Interviewer: How does a small helical binder cover a surface where aromatic and aliphatic side chains lie among polar and charged ones? That is the problem posed by this DUF3775 domain-containing protein from Legionellaceae.

The target sequence is: MLNIEPHKIRDILNQIKCFQEKEDEYPKLTCEKDSLYVLSDPWYQSVLNKINTLPPDQQATLVALLYLGHGDFKKSEWTEAFAIAHDQLTNHIGQYLLSQPKVINYIENGLKILGFTN

The starting 89-residue minibinder is: NSRHPTREELIRRAHILSMIVSEDPNFTQEEIRHILDLIEDFFENASDDEEERREQARALIDRIFEEFAEHLSDDPNLRRFLLDSLMAR

The two are predicted to dock like this:
Amino acid sequence: MLNIEPHKIRDILNQIKCFQEKEDEYPKLTCEKDSLYVLSDPWYQSVLNKINTLPPDQQATLVALLYLGHGDFKKSEWTEAFAIAHDQLTNHIGQYLLSQPKVINYIENGLKILGFTN
Amino acid sequence: NSRHPTREELIRRAHILSMIVSEDPNFTQEEIRHILDLIEDFFENASDDEEERREQARALIDRIFEEFAEHLSDDPNLRRFLLDSLMAR
Repeated sequence: MLNIEPHKIRDILNQIKCFQEKEDEYPKLTCEKDSLYVLSDPWYQSVLNKINTLPPDQQATLVALLYLGHGDFKKSEWTEAFAIAHDQLTNHIGQYLLSQPKVINYIENGLKILGFTN
Repeated sequence: NSRHPTREELIRRAHILSMIVSEDPNFTQEEIRHILDLIEDFFENASDDEEERREQARALIDRIFEEFAEHLSDDPNLRRFLLDSLMAR
């Protein structure tokens, strides 16, 4: 059904979660330096590379799951959500997904809506 | 009325910055810091009214693409993702 195995999606979400939990270790600096400091974190770069090296169809699946879990589309509109996500792809989907504060919750909810719960 | 941003806010701003500066490896450090300053100003001054905030986000995106046209092609998809990221709550 999905063009990417649900367990692979959950592995990506776990890596995002681990990165978010690691964030508590960053020192408080000036606003300028604090944001740039995050970009140099090897863990952050690893998560970005994992997402950005997925085949485009799989990247579109992640974005469409985000849309579905956010409530932009119903389950019956999955094909439309996927087509829109695929049409809109850029080279920076990892950055886009990580910029969404509730990305883990939304993608998990999208999986649940499609029937891929544990 | 300035406050220190939370760790989550700093990381979100870093992701938004990364979407822009990853378009061209030739962005200078001065340019990257300027874009980050613009992003920070948006979040510090964002309206509680959603329509006003969306207009502020569009204005930021227009300014970045205009100021950095030598680095950035006018890409409607990138603009859309930036808008979504700036507006996400």

Designer: It has to bury the greasy patches while leaving polar groups with partners or water, and it approaches mainly with helices 1 and 4. Every effect here comes from assessing a predicted interface, so structures and outcomes alike are computed, not measured.

Interviewer: Each edit is made on the running best, initially the starting design. What does Arg12Thr do in helix 1?

Designer: The calculation is essentially indifferent, so the start remains the running best. Arginine lies against the target's Pro101, whereas threonine only grazes Pro101 and Ser99. The binder's Glu8 now rests on that proline, which may compensate.

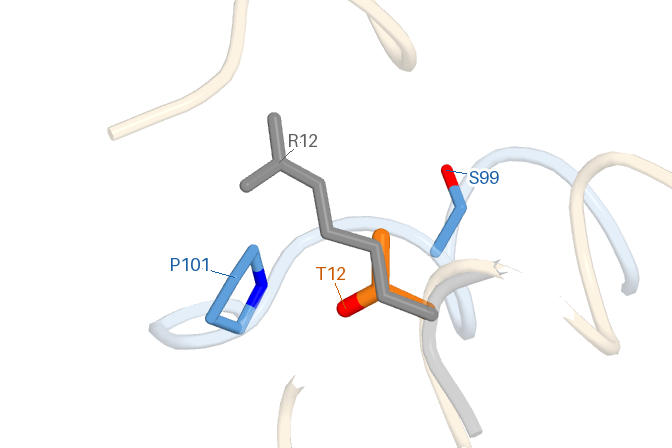
Arg12Thr beside the target's Ser99 and Pro101, with the old side chain gray, the new one orange and target residues blue. Only one of the repeated predictions is pictured each time, with dashes for its possible hydrogen bonds; some don't hold up in repeat predictions, and the text doesn't count them.

Interviewer: And an aromatic ring there, Arg12Phe?

Designer: Again there is no real change, and arginine stays. Phenylalanine spreads across the target's Ser99, Gln100 and Pro101, and hydrogen bonds appear elsewhere, while the binder's Leu10 leaves the target's Asp34. Position 12 seems tolerant of very different shapes.

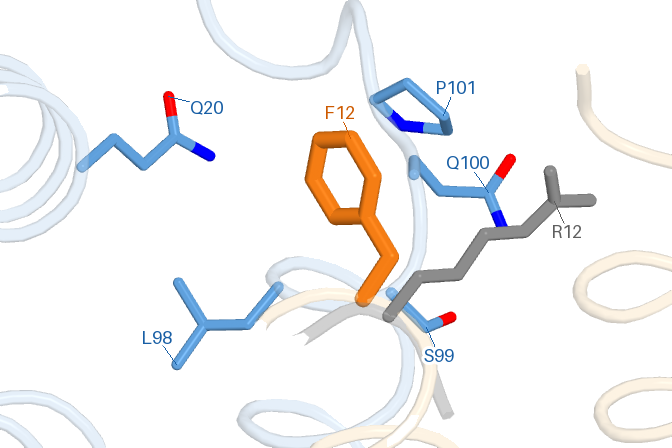
Arg12Phe with the target's Ser99, Gln100 and Pro101.

Interviewer: What about Phe81Met, in helix 4?

Designer: That mutant is strongly favored by the calculation and becomes the running best. Phenylalanine touches the target's Gln88, Leu89, Thr90, Ile93 and Tyr96; methionine keeps Thr90, Ile93 and Tyr96. The binder's Asp84 also gains a hydrogen bond to Tyr96, though Leu10 loses its contact with Asp34. A flexible, nonpolar chain probably fits this patch more comfortably than a rigid ring.

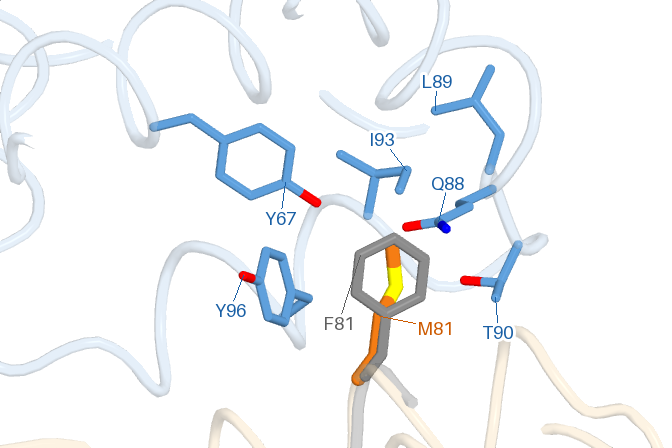
Phe81Met among the target's Gln88, Leu89, Thr90, Ile93 and Tyr96.

Interviewer: How does Leu10Lys fare in helix 1?

Designer: The calculation favors it, and it is carried forward with Met81. Both residues hydrogen-bond through their backbone to the target's Ser35. Elsewhere, the binder's Ser85 gains a hydrogen bond to the target's Gln100, and its Arg7 leaves the target's Tyr26. The local contacts don't explain the gain, though a polar tip may suit these surroundings better than leucine does.

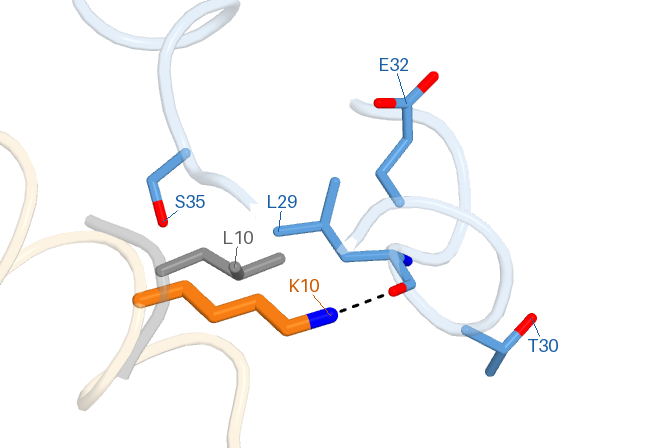
Leu10Lys near the target's Thr30, Glu32 and Ser35.

Interviewer: Ile16Leu swaps one isomer for another in the same helix. What happens?

Designer: It is strongly disfavored, so isoleucine stays. Ile16 only brushes the target's Ser99, and leucine makes no persistent target contact. So small a loss hardly accounts for the result. The altered branching might disturb the binder's own packing, but that is a guess.

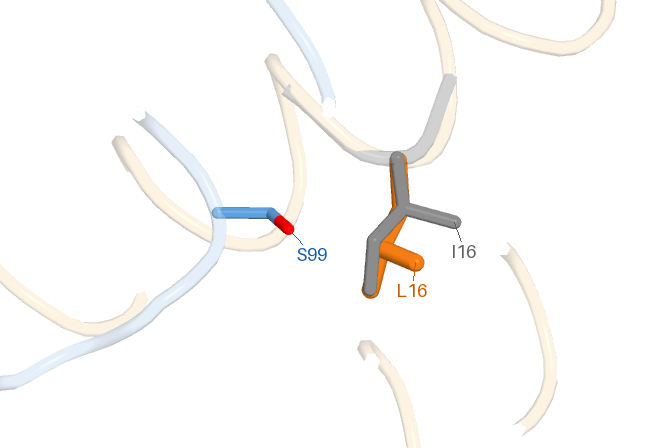
Ile16Leu near the target's Ser99.

Interviewer: Back in helix 4, what of Met81Thr?

Designer: The calculation disfavors it heavily, and Met81 is retained. In the running best, methionine reaches the target's Leu89, Thr90, Ile93 and Tyr96, while threonine reaches only Tyr96. The binder's Ser85 also loses its bond to Gln100. Together with phenylalanine, this suggests that the patch needs both reach and flexibility.

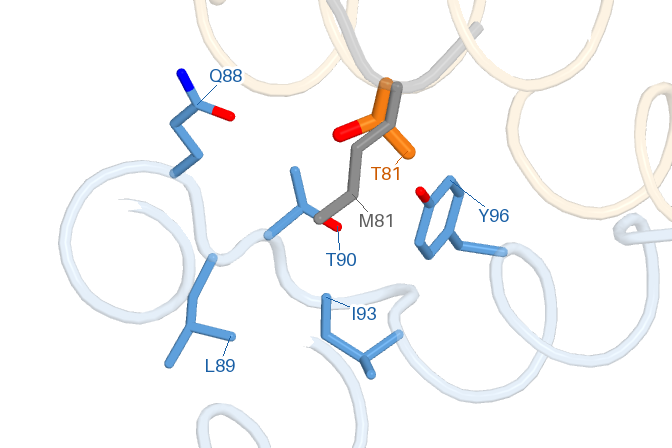
Met81Thr with the target's Leu89, Thr90, Ile93 and Tyr96.

Interviewer: What does Leu36Ser do in helix 2?

Designer: This mutant is disfavored, and leucine remains. The binder's Leu36 sits against a target residue that is also Leu36, whereas serine scarcely reaches it or the neighboring Ser35. The binder's Glu23 also stops resting on the target's His92. Serine is probably too short to cover the target's leucine.

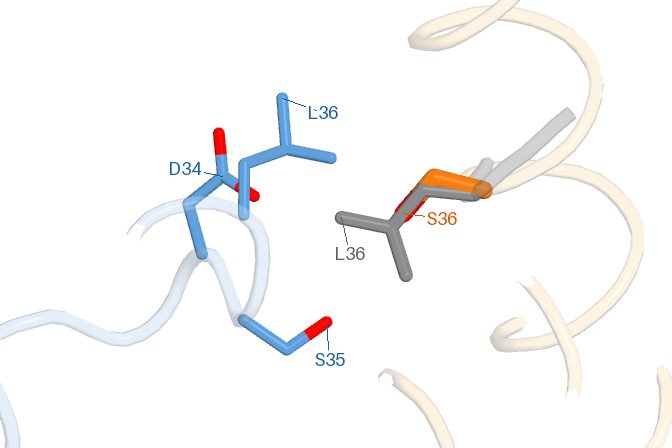
The binder's Leu36Ser opposite the target's Ser35 and Leu36.

Interviewer: And His15Ser, in helix 1?

Designer: Strongly favored by the calculation, it joins Lys10 and Met81 in the running best. Histidine hydrogen-bonds to the target's Tyr44 and presses against Phe19, Tyr44, Leu98 and Ser99. Serine preserves that hydrogen bond and nestles against Gln95, Leu98 and Ser99.

Along the helix, the binder's Arg7 now engages the target's Phe19, and Lys10 meets the target's Tyr37. Some contacts go, including the bond from the binder's Ser18 to Tyr44. I infer that a small hydroxyl side chain does the polar job while letting the helix settle better.

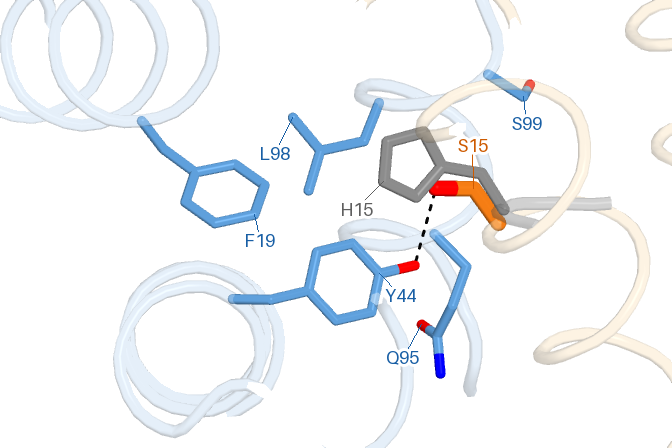
His15Ser among the target's Phe19, Tyr44, Gln95, Leu98 and Ser99.

Interviewer: Returning to helix 2, how does Leu36Met compare?

Designer: It comes out level and is not adopted. Methionine covers the target's Ser35 and Leu36, as leucine does. The binder's Glu40 gains a hydrogen bond to Ser35, while Arg7 loses its packing against the target's Lys22. Unlike serine, methionine seems long enough to stand in.

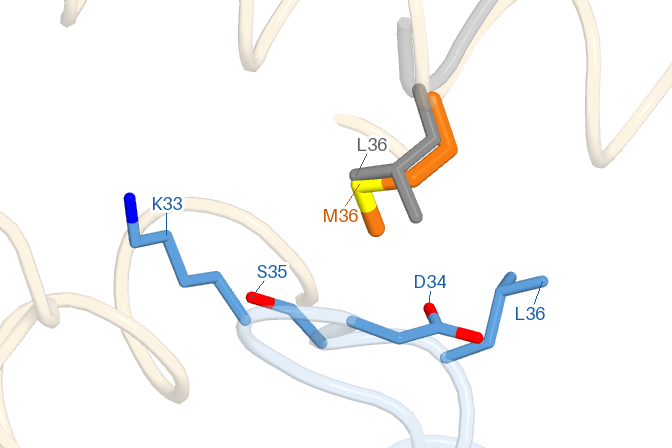
The binder's Leu36Met beside the target's Ser35 and Leu36.

Interviewer: What if helix 1 gives up a charge, with Lys10Gln?

Designer: The calculation has no preference, so lysine stays. Both lie along the target's Ser35 and Tyr37. Glutamine adds a hydrogen bond to Tyr37, and the binder's Glu40 adds one to Ser35. Since a neutral amide does as well, lysine's advantage over leucine probably owes more to length and polarity than to charge.

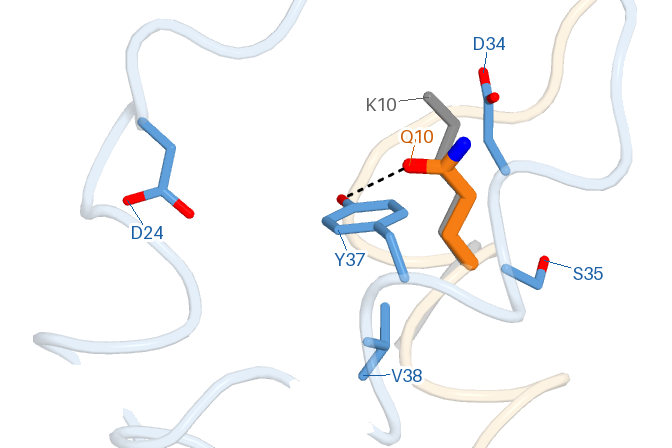
Lys10Gln with the target's Ser35 and Tyr37.

Interviewer: How about Arg80Tyr in helix 4?

Designer: It is neither favored nor disfavored, and Arg80 remains. Either side chain leans on the target's Gln88, so this contact apparently asks for surface more than charge. A new hydrogen bond from the binder's Asp84 to the target's Gln100 brings no evident benefit.

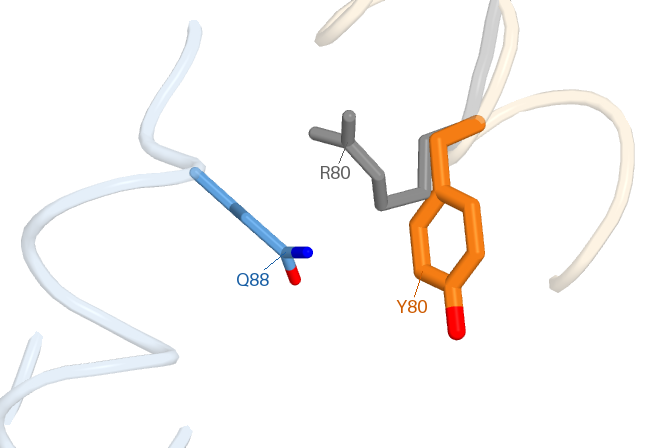
Arg80Tyr against the target's Gln88.

Interviewer: One turn along, what does Asp84Glu do?

Designer: The prediction hardly moves, so aspartate stays. It only skims the target's Tyr96 and Gln100, while the longer glutamate touches Tyr96 and hydrogen-bonds to it. Such a bond may merely replace one with water.

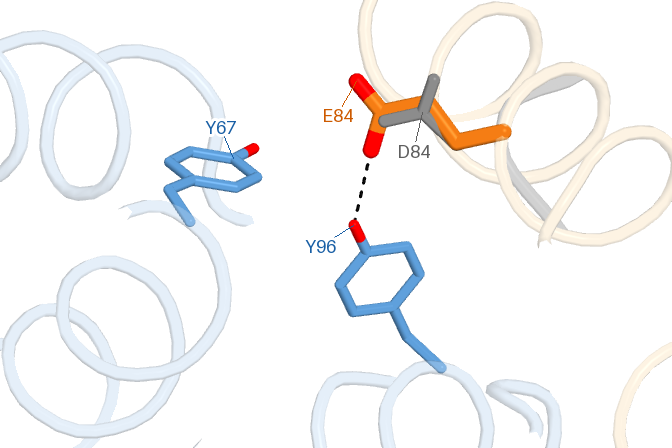
Asp84Glu near the target's Tyr96.

Interviewer: And Arg7His, near the start of helix 1?

Designer: The calculation treats the two about equally, and arginine is kept. Arg7 hydrogen-bonds to the target backbone at Phe19, Gln20 and Lys22 and forms a salt bridge with Asp24, but sits close to Lys22's positive charge. Histidine keeps the Phe19 bond, rests on Gln20 and Tyr37, and hydrogen-bonds to Tyr37; the binder's Ser85 loses its bond to Gln100. New contacts and relief from repulsion may offset the losses.

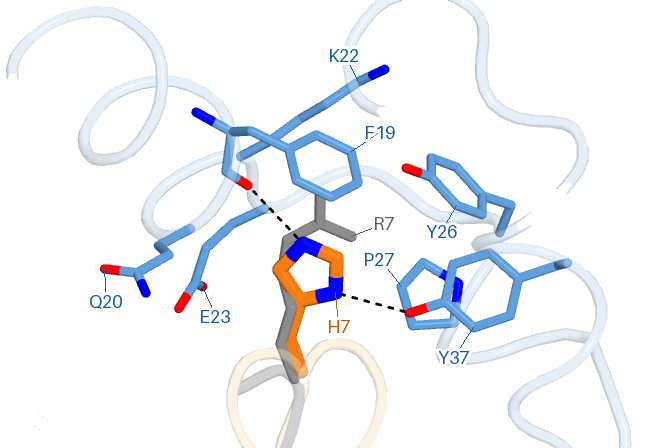
Arg7His with the target's Phe19, Gln20, Lys22 and Tyr37.

Interviewer: What happens with Leu36Gln in helix 2?

Designer: It is a draw, leaving leucine in place. Glutamine still contacts the target's Leu36 and hydrogen-bonds to Ser35, while the backbone bond from the binder's Met19 to the target's His92 disappears. With methionine and glutamine tolerated and serine disfavored, size seems to matter more here than strict hydrophobicity.

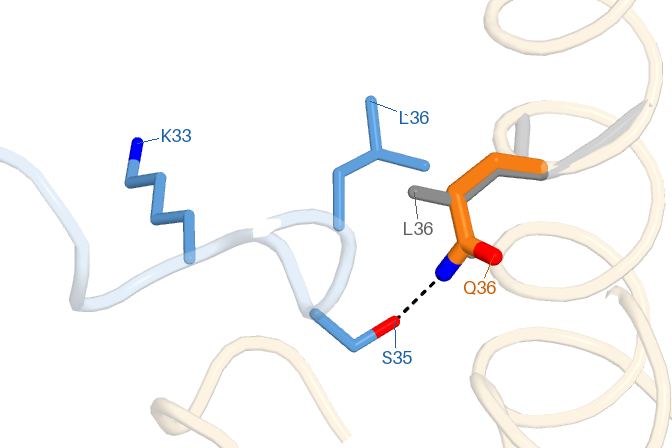
The binder's Leu36Gln facing the target's Ser35 and Leu36.

Interviewer: Does Arg13Leu in helix 1 make a difference?

Designer: None to speak of, and Arg13 stays. Both side chains make only glancing contact with the target's Ser35, so the interface probably feels little of the lost charge.

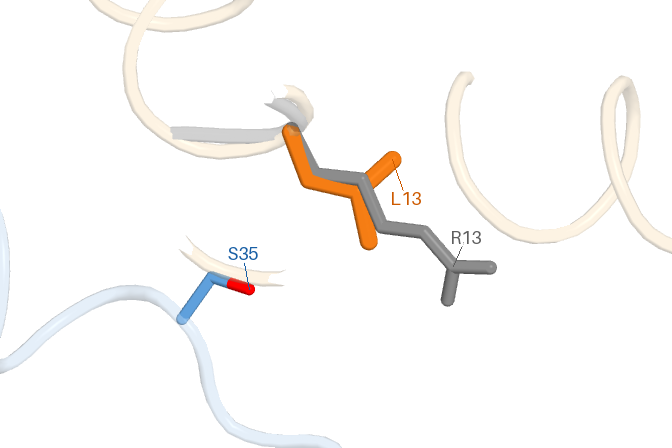
Arg13Leu near the target's Ser35.

Interviewer: What about a ring in helix 4, Asp84His?

Designer: The calculation is neutral on it, so it is not carried forward. Histidine replaces aspartate's faint contacts with packing and a hydrogen bond to the target's Tyr96. As with glutamate, engaging that tyrosine from here adds no clear predicted strength.

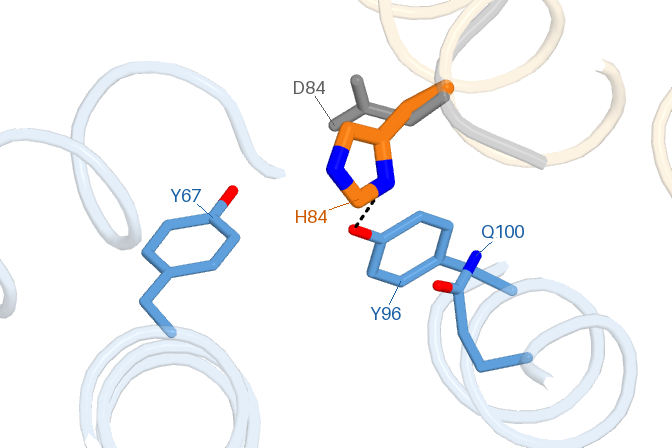
Asp84His beside the target's Tyr96 and Gln100.

Interviewer: How does Glu8Ser fare in helix 1?

Designer: About the same as the running best, which stands. Glutamate just grazes the target's Gln20, and serine has no lasting contact. The binder's Ser85 and Ala88 also let go of the target's Gln100 and Pro101, respectively, suggesting that those contacts carry little weight.

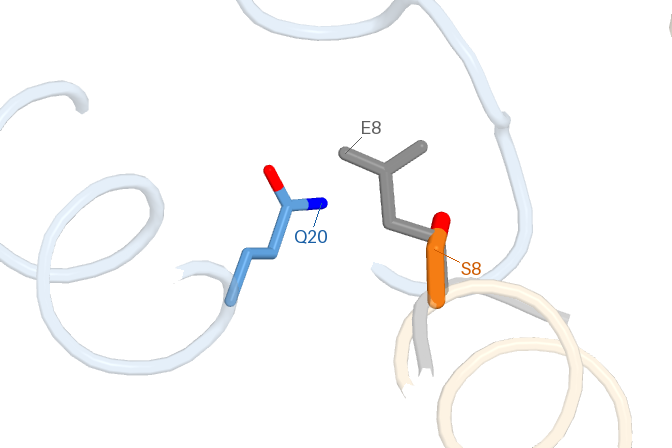
Glu8Ser near the target's Gln20.

Interviewer: And Ala88His, in the loop after helix 4?

Designer: No preference emerges, and alanine is retained. Its methyl group rests on the target's Pro101, which histidine hardly touches. The binder's Arg89 also loses its backbone hydrogen bond to the target's Tyr106. This end of the binder appears peripheral.

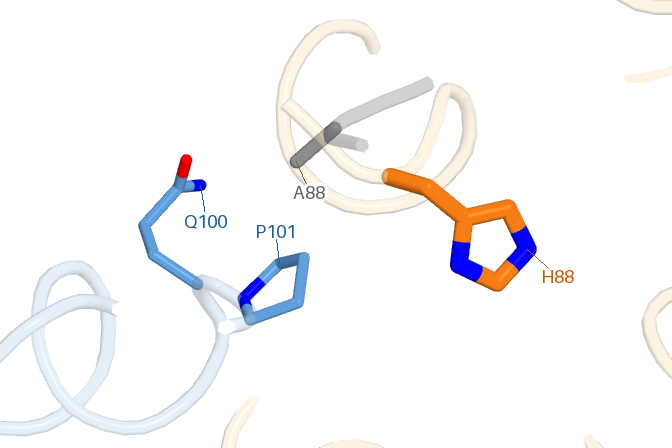
Ala88His with the target's Gln100 and Pro101.

Interviewer: What does Glu23Asn do in helix 1?

Designer: The result is effectively unchanged, and glutamate stays. Both hydrogen-bond to the target's His92, so a negative charge seems unnecessary. The binder's Ser22 gains a bond to that histidine as Met19 loses its backbone bond to it.

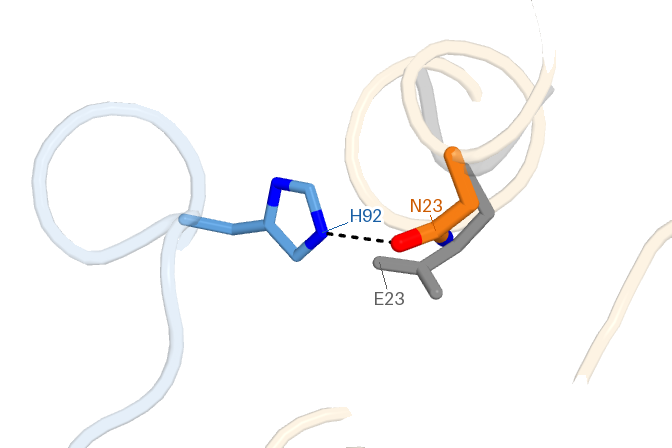
Glu23Asn beside the target's His92.

Interviewer: Which design is best overall?

Designer: The one carrying Leu10Lys, His15Ser and Phe81Met. The calculation strongly favors it over the start, and its interface is predicted with confidence, although whether it really binds is unknown.

Its sequence is: NSRHPTREEKIRRASILSMIVSEDPNFTQEEIRHILDLIEDFFENASDDEEERREQARALIDRIFEEFAEHLSDDPNLRRMLLDSLMAR

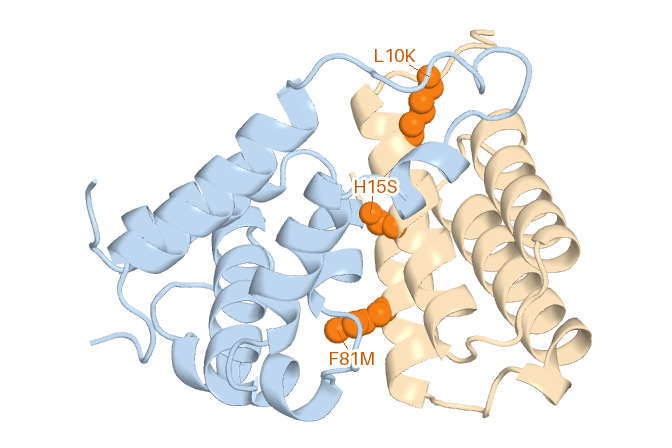
The whole final complex, with the target pale blue, the binder pale orange and the side chains that differ from the start as orange spheres.

Interviewer: So what does this target want from a binder?

Designer: The predictions favor a flexible, nonpolar side chain at binder position 81, reaching the target's Thr90, Ile93 and Tyr96, and a small hydrogen-bonding one at 15, facing Tyr44. They favor a long polar residue at 10, beside Ser35 and Tyr37, isoleucine at 16, and enough length at 36 to cover the target's Leu36.

The binder's Ile11, Ala14, Leu17 and Met19 supply further nonpolar contact in the model, though they go untested. Positions 7, 8, 12, 13, 23, 80, 84 and 88 tolerate the substitutions tried, and extra hydrogen bonds there bring no clear gain. The predictions argue against phenylalanine or threonine at 81, histidine at 15, leucine at 10 or 16, and serine at 36.